# Ribonuclease VapC and a nanobody: one swap after another

The target is Ribonuclease VapC, from Actinomycetota: MTVAYLDTSAAVKLLVEEPESAALVDTLTAMPNLRLAASWLLHTELHCAAGRHPDAIDADAVRTVLDTIDLVDLTRGDMIAAGTLAPLRSNEAIHLAVAIRLGIDDVVTYDQELADAARRAGLGVMSPR

The starting nanobody, numbered sequentially along the chain: QVQLQESGGGLVQAGGSLRLSCAASGNTSNLFAMGWYRQAPGKERELVASILVTGIAYYADSVKGRFTISRDNAKNTVYLQMNSLKPEDTAVYYCAAALGGSGSFFLTNEAAYNYWGQGTQVTVSS

Structure prediction before any mutation:
């Protein structure tokens, strides 16, 4: 079983058709036994994005996409670990801290700073194009 | 509970076009993806195309550039426009629908699809 951690930049490409969306779906669809994981931070980020852009992002679609993702609770340990990941911005640092705690094989992201930090932490990175 | 009804199958000559429709009824609010599988005689059923609730589509390599999947969310209907048909496209075509949930995204796995139509025959003559 392969587990990939999905950040907000990647999840948005499942909600809104962008140049990379087809490649992302092709890649995820082609991986047998793939499970998608994220923290509950993703839930807040996607619903806030839909609230800010209701003409582009449908709230029912957000719910449906989130249902395909295994959302895990944030812990105080995650928040403390995230604080050590400067210069990452706080949301990206929280995503990475959770991915590290879960022992994730690959982080799926299109955020370059998060991708670079994940590689330095020894995680794989996927950004299908 | 979701019911799927295919239509649009038939006999067509090679090089021709055909459009399949699949109407979903019942409790459709949790559908994540709808798509088309096909099964030729003596072969395993294979995914042809799938479309997410968001409109993003996946295609099998054998049909890329020839087939187009589309979705009308208001009618809960998915269409498969099949152009440049070849005799090897001859098969029973099944509409399938997947619910969201459980962290599973492997749409080429038949087990990801919770609901299936009865199938419609497509025959491409040379």

Whether a swap strengthens, weakens or preserves binding is judged here by computation, and the structures are computed too; nothing has been measured.

## L107->M

What happens when L107, in CDR3, becomes methionine in the starting design, which serves as the first current lead?

Predicted affinity falls, and the current lead stays as it is. L107 only grazes the target's T29, and the model cannot place M107 with confidence, so there are no new contacts to read. Both side chains are nonpolar and similar in size, and the contacts do not explain the drop.

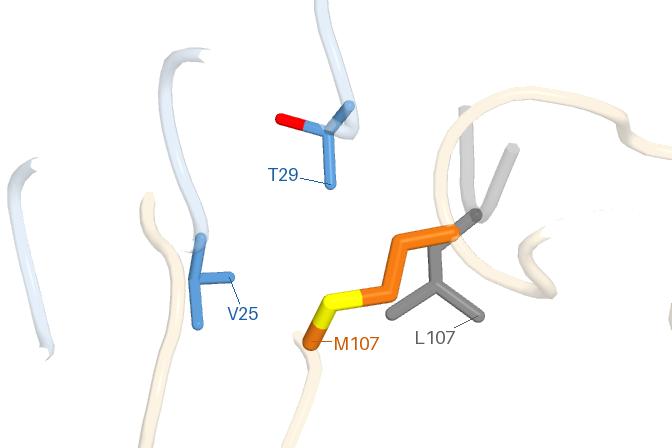
Close-up of L107->M, with the old side chain in gray, the new one in orange, and the target's V25 and T29 in blue. Each close-up shows one of several predicted models, with close polar atoms joined by dashes; the text goes by what most predictions agree on, which may be fewer bonds.

## F32->H

How does the design fare if F32, in CDR1, gives way to histidine?

It is inferior by the score, so F32 remains. In the current lead, the phenylalanine ring rests against the target's T64 and T68. Histidine has a smaller, more polar ring, which probably gives up some of that nonpolar contact. The variant's own pose is too uncertain to show what H32 would touch.

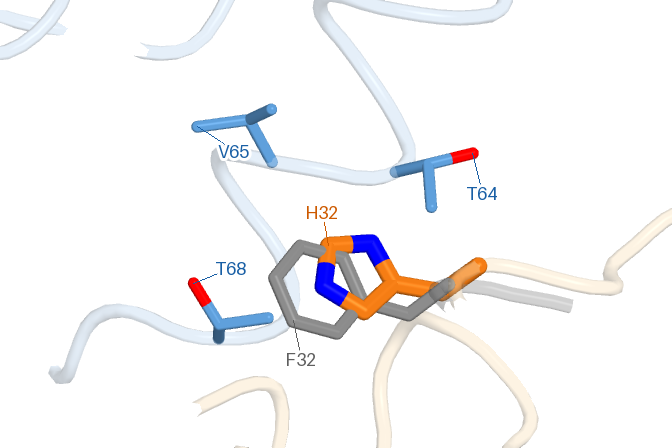
Close-up of F32->H, the variant laid onto the earlier design's pose, with the target's T64, V65 and T68.

## S29->L

Can S29, also in CDR1, be exchanged for leucine?

Predicted binding is reduced, and the serine is kept. S29 sits lightly beside R63 and T64 of the target. Leucine is bulkier and cannot hydrogen-bond through its side chain, so it is likely a poor neighbor for a charged arginine and a polar threonine. The model finds no reliable placement for it.

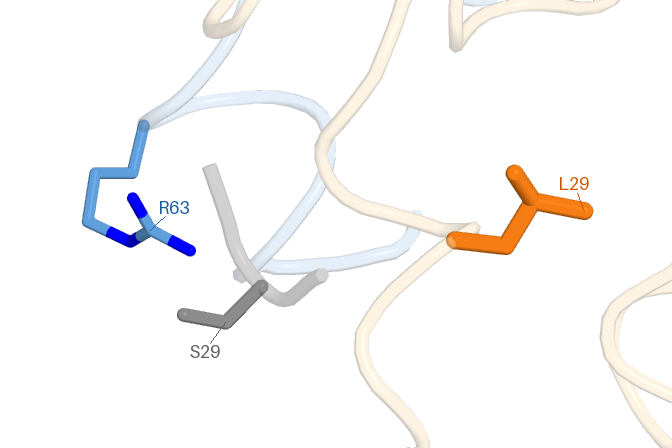
Close-up of S29->L, the variant laid onto the earlier design's pose, with the target's R63.

## L52->Q

What does glutamine do in place of L52, in CDR2?

By the score this step is inferior to the current lead, which goes forward unchanged. L52 has only a slight contact, with the target's V25. Putting a polar amide near a nonpolar valine is a plausible reason for the loss, though with no trustworthy pose for Q52 this remains an inference.

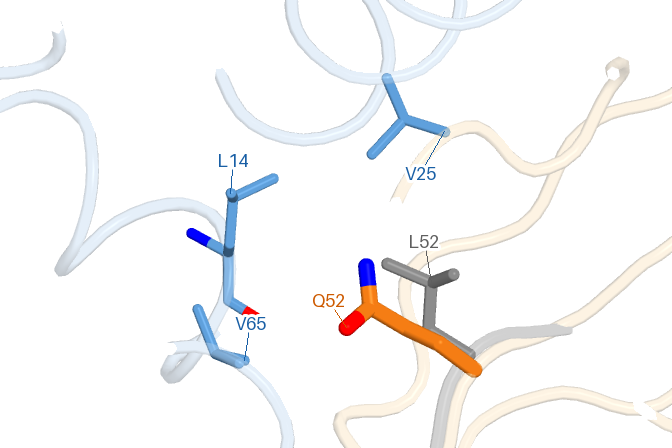
Close-up of L52->Q, the variant laid onto the earlier design's pose, with the target's L14, V25 and V65.

## L107->I

Position 107 comes up again: what if the leucine becomes isoleucine?

Predicted affinity falls here as well, and L107 stays. Isoleucine has the same atoms as leucine, branched differently, and the original makes only that glancing contact with T29. Neither this swap nor the methionine one yields a confident pose, so the contacts leave the preference for leucine unexplained.

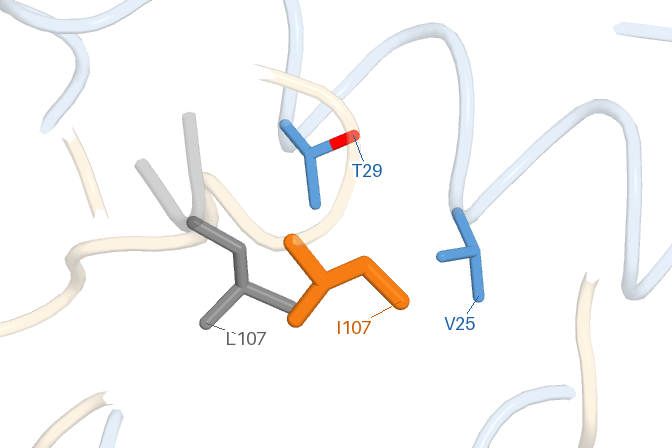
Close-up of L107->I, with the target's V25 and T29.

## S29->L, I56->Q and G103->L

How do three swaps perform together: S29->L in CDR1, I56->Q in CDR2 and G103->L in CDR3?

The trio is inferior by the score, and none of it is carried forward. I56 rests against the target's L14, E17, S21 and V25, a largely nonpolar setting for a glutamine. G103 lies loosely near L34, R35, L36, T68 and D70, where leucine adds bulk. S29->L has already lowered the prediction alone, but the shares of the other two cannot be separated, and none of the three new side chains is confidently placed.

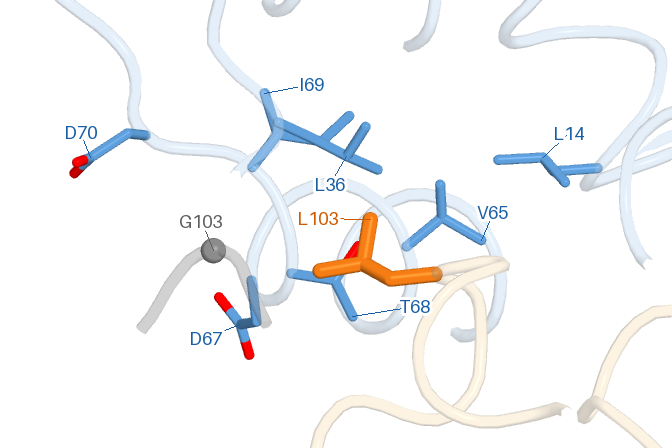
Close-up of G103->L, the variant laid onto the earlier design's pose, with the target's L14, L36, V65, D67, T68, I69 and D70.

## G100->M

What if G100, in CDR3, takes on methionine's long side chain?

Predicted binding is reduced, so the glycine stays. G100 lies close to T64, D67 and T68 of the target without gripping any of them. Glycine has no side chain, and the likely trouble is that methionine needs room this spot does not offer. The model gives no dependable pose to confirm it.

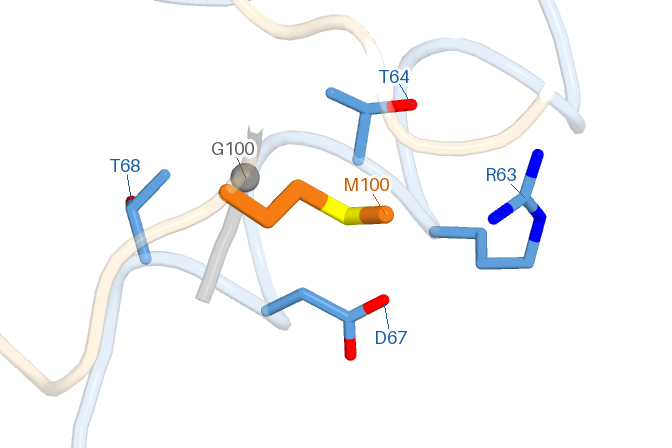
Close-up of G100->M, with the target's R63, T64, D67 and T68.

## F105->A

How much rides on the ring of F105, in CDR3, when alanine replaces it?

The variant is inferior by the score, and F105 is retained. The phenylalanine lies against V25, L28 and L36, a nonpolar patch of the target. Alanine is far too small to cover the same surface, which probably accounts for the loss. Its pose is not confident either.

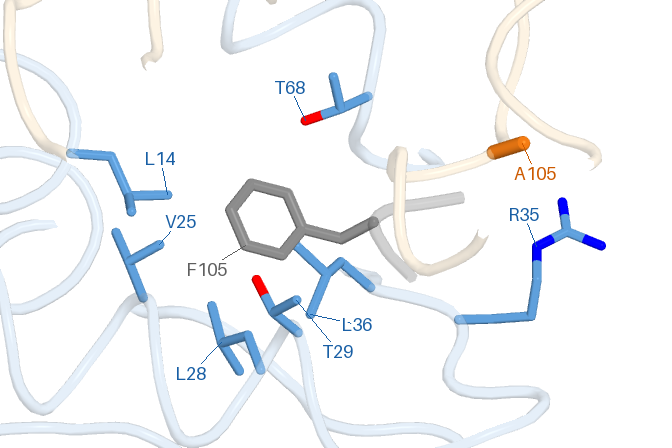
Close-up of F105->A, the variant laid onto the earlier design's pose, with the target's L14, V25, L28, T29, R35, L36 and T68.

## G100->D, S104->N and F106->Y

What comes of three CDR3 swaps made at once: G100->D, S104->N and F106->Y?

Predicted affinity falls, and the current lead is still the starting design. G100 is near D67, so a new aspartate would bring like charges together as well as adding size. S104 brushes L34 and R35, while F106 rests against T29, A30, M31 and P32. The charge clash is a reasonable suspicion, but the step cannot assign blame among the three, and the model is unsure where any of them goes.

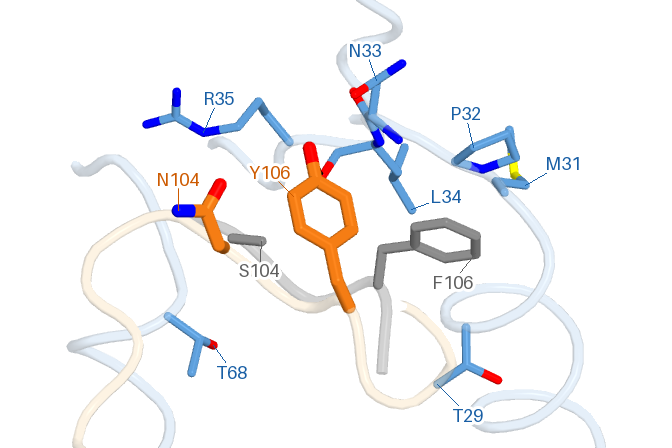
Close-up of F106->Y and S104->N, with the target's T29, M31, P32, N33, L34, R35 and T68.

## A111->E

Does anything change when A111, near the end of CDR3, becomes glutamate?

Predicted affinity rises, and E111 joins the current lead. Yet neither the alanine nor the glutamate has a lasting contact with the target. The gain therefore has no explanation in the contacts.

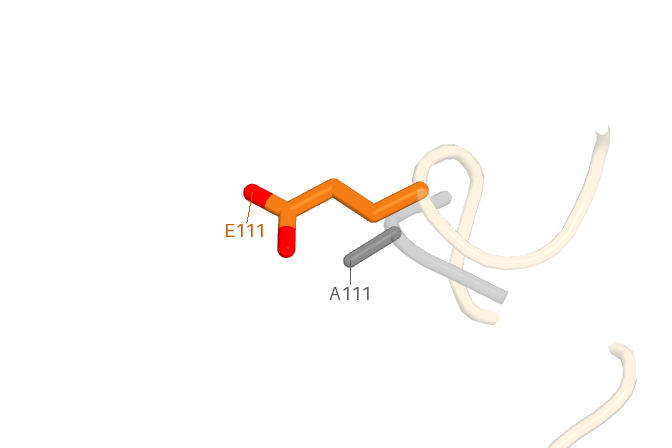
Close-up of A111->E, where no target residue is close enough to be drawn.

## T54->S, I56->T and N109->D

With E111 in place, what do T54->S and I56->T in CDR2 and N109->D in CDR3 do together?

The combination is far superior by the score, and all three swaps are carried forward. T54 hydrogen-bonds to the backbone of the target's L14 and touches L14 and L15; S54 loses that bond and sits against L15 and V16. I56 touches L14, E17, S21 and V25, while T56 keeps S21 and V25 and adds A22. Residue 109 has no steady contact before or after.

Elsewhere, L52 and Y58 gain contact with V25, and the backbone of S102 gains a hydrogen bond to R35. In exchange, the S29 backbone loses its hydrogen bond to R63, V53 loses T64, and K64 of the binder loses a salt bridge with D26. The smaller CDR2 side chains may let their neighbors settle better, but no single swap can claim the credit.

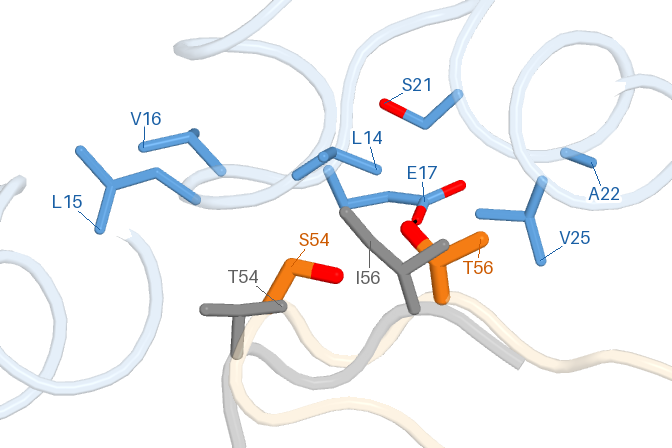
Close-up of I56->T and T54->S, with the target's L14, L15, V16, E17, S21, A22 and V25.

## F106->P

What does proline do at position 106, in CDR3?

The variant is superior by the score, and P106 enters the current lead. In this lead F106 just skims T68, whereas P106 rests against T29. There is a cost: neighboring F105 loses its contact with T29 and a backbone-to-backbone hydrogen bond with L34. A compact nonpolar residue may simply fit better here than a large ring.

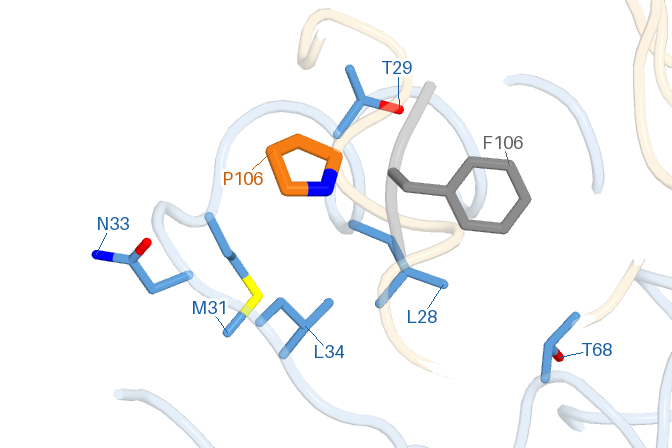
Close-up of F106->P, with the target's L28, T29, M31, N33, L34 and T68.

## N30->W

Can tryptophan stand in for N30, in CDR1?

Predicted binding is greatly reduced, and N30 stays. The asparagine now hydrogen-bonds to the target's T64. Tryptophan is much larger and mostly nonpolar, so it probably cannot replace that polar contact. The model offers no firm position for it.

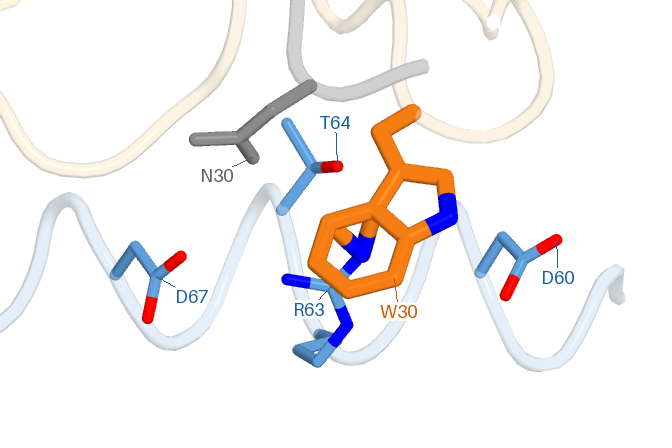
Close-up of N30->W, with the target's D60, R63, T64 and D67.

## S102->G

What is left at S102, in CDR3, once glycine removes its side chain?

Predicted affinity falls, and the serine is kept. S102 hydrogen-bonds to the target's D70. G102 instead makes a backbone hydrogen bond to R35, and N30 loses its bond to T64. Without a hydroxyl, glycine has no side chain to offer the aspartate, which likely contributes to the drop.

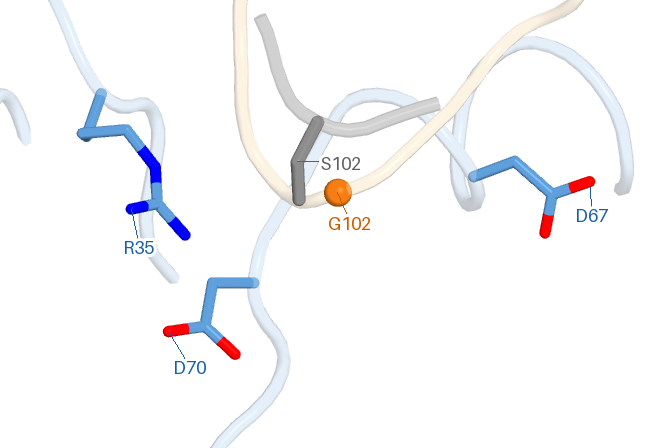
Close-up of S102->G, with the target's R35, D67 and D70.

## Y58->D, S104->N and P106->D

How does the current lead respond to Y58->D in CDR2 together with S104->N and P106->D in CDR3?

The result is far inferior by the score, and all three positions keep their residues. Y58 lies against V25, D26 and T29, S104 against T68, and P106 against T29. An aspartate at 58 would lose the aromatic ring and put a negative charge beside D26, a likely source of harm. Still, the swaps are not tested apart, and none has a confident pose.

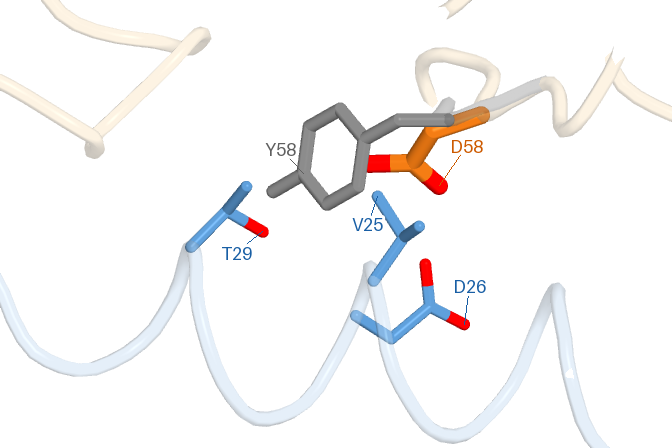
Close-up of Y58->D, with the target's V25, D26 and T29.

## F105->Y

And if F105 keeps its ring but gains a hydroxyl, as tyrosine?

Predicted binding is greatly reduced, so F105 stays. It now sits against L14, L28 and L36, all leucines. A polar hydroxyl is probably unwelcome in such nonpolar surroundings, though the uncertain pose of Y105 leaves this as an inference.

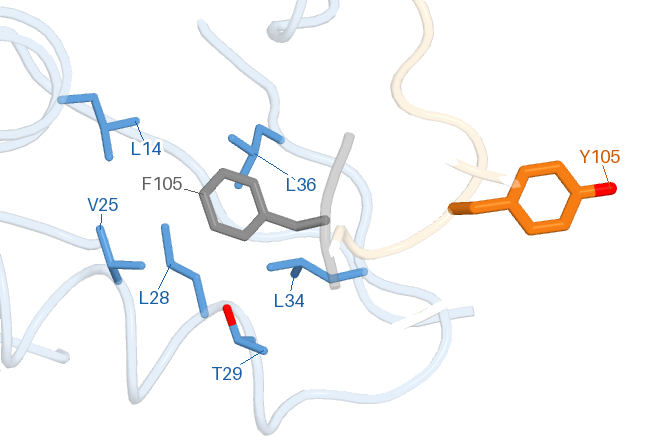
Close-up of F105->Y, the variant laid onto the earlier design's pose, with the target's L14, V25, L28, T29, L34 and L36.

## The best design

Which design leads overall? It is the one carrying T54->S, I56->T, F106->P, N109->D and A111->E, and it is far superior to the start by the score.

Its sequence: QVQLQESGGGLVQAGGSLRLSCAASGNTSNLFAMGWYRQAPGKERELVASILVSGTAYYADSVKGRFTISRDNAKNTVYLQMNSLKPEDTAVYYCAAALGGSGSFPLTDEEAYNYWGQGTQVTVSS

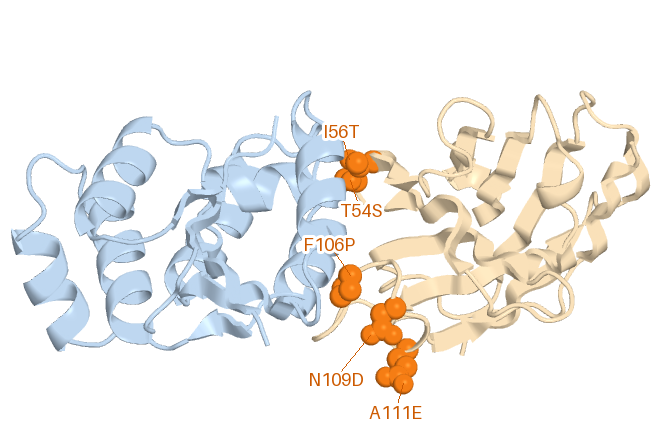
The whole final complex, with the target in pale blue, the binder in pale orange, and the side chains that differ from the start as orange spheres.

## What does this target want from a binder?

The predictions favor a nonpolar center with polar contacts around it. F105 meets L14, L28 and L36, and both alanine and tyrosine lower the prediction there, so a full ring without a hydroxyl looks best. L52 and Y58 add contact around V25; glutamine at 52 is unfavorable, while aspartate at 58 is tested only in company. F32 serves T64 and T68 better than histidine does.

At the polar positions, N30 bonds to T64 and S102 to D70, and the predictions favor keeping both side chains. In CDR2, small S54 and T56 sit well against L15, V16, S21, A22 and V25, though their gain arrives jointly with D109. Proline at 106 is favored over phenylalanine.

What is best avoided? Methionine at G100 and leucine at S29 both score poorly, which suggests little tolerance for bulk. Asparagine at S104 appears only in losing combinations, so its own effect stays open. L107 is preferred over close relatives, and E111 helps, for reasons the contacts do not show. Whether any of these designs truly binds remains unknown.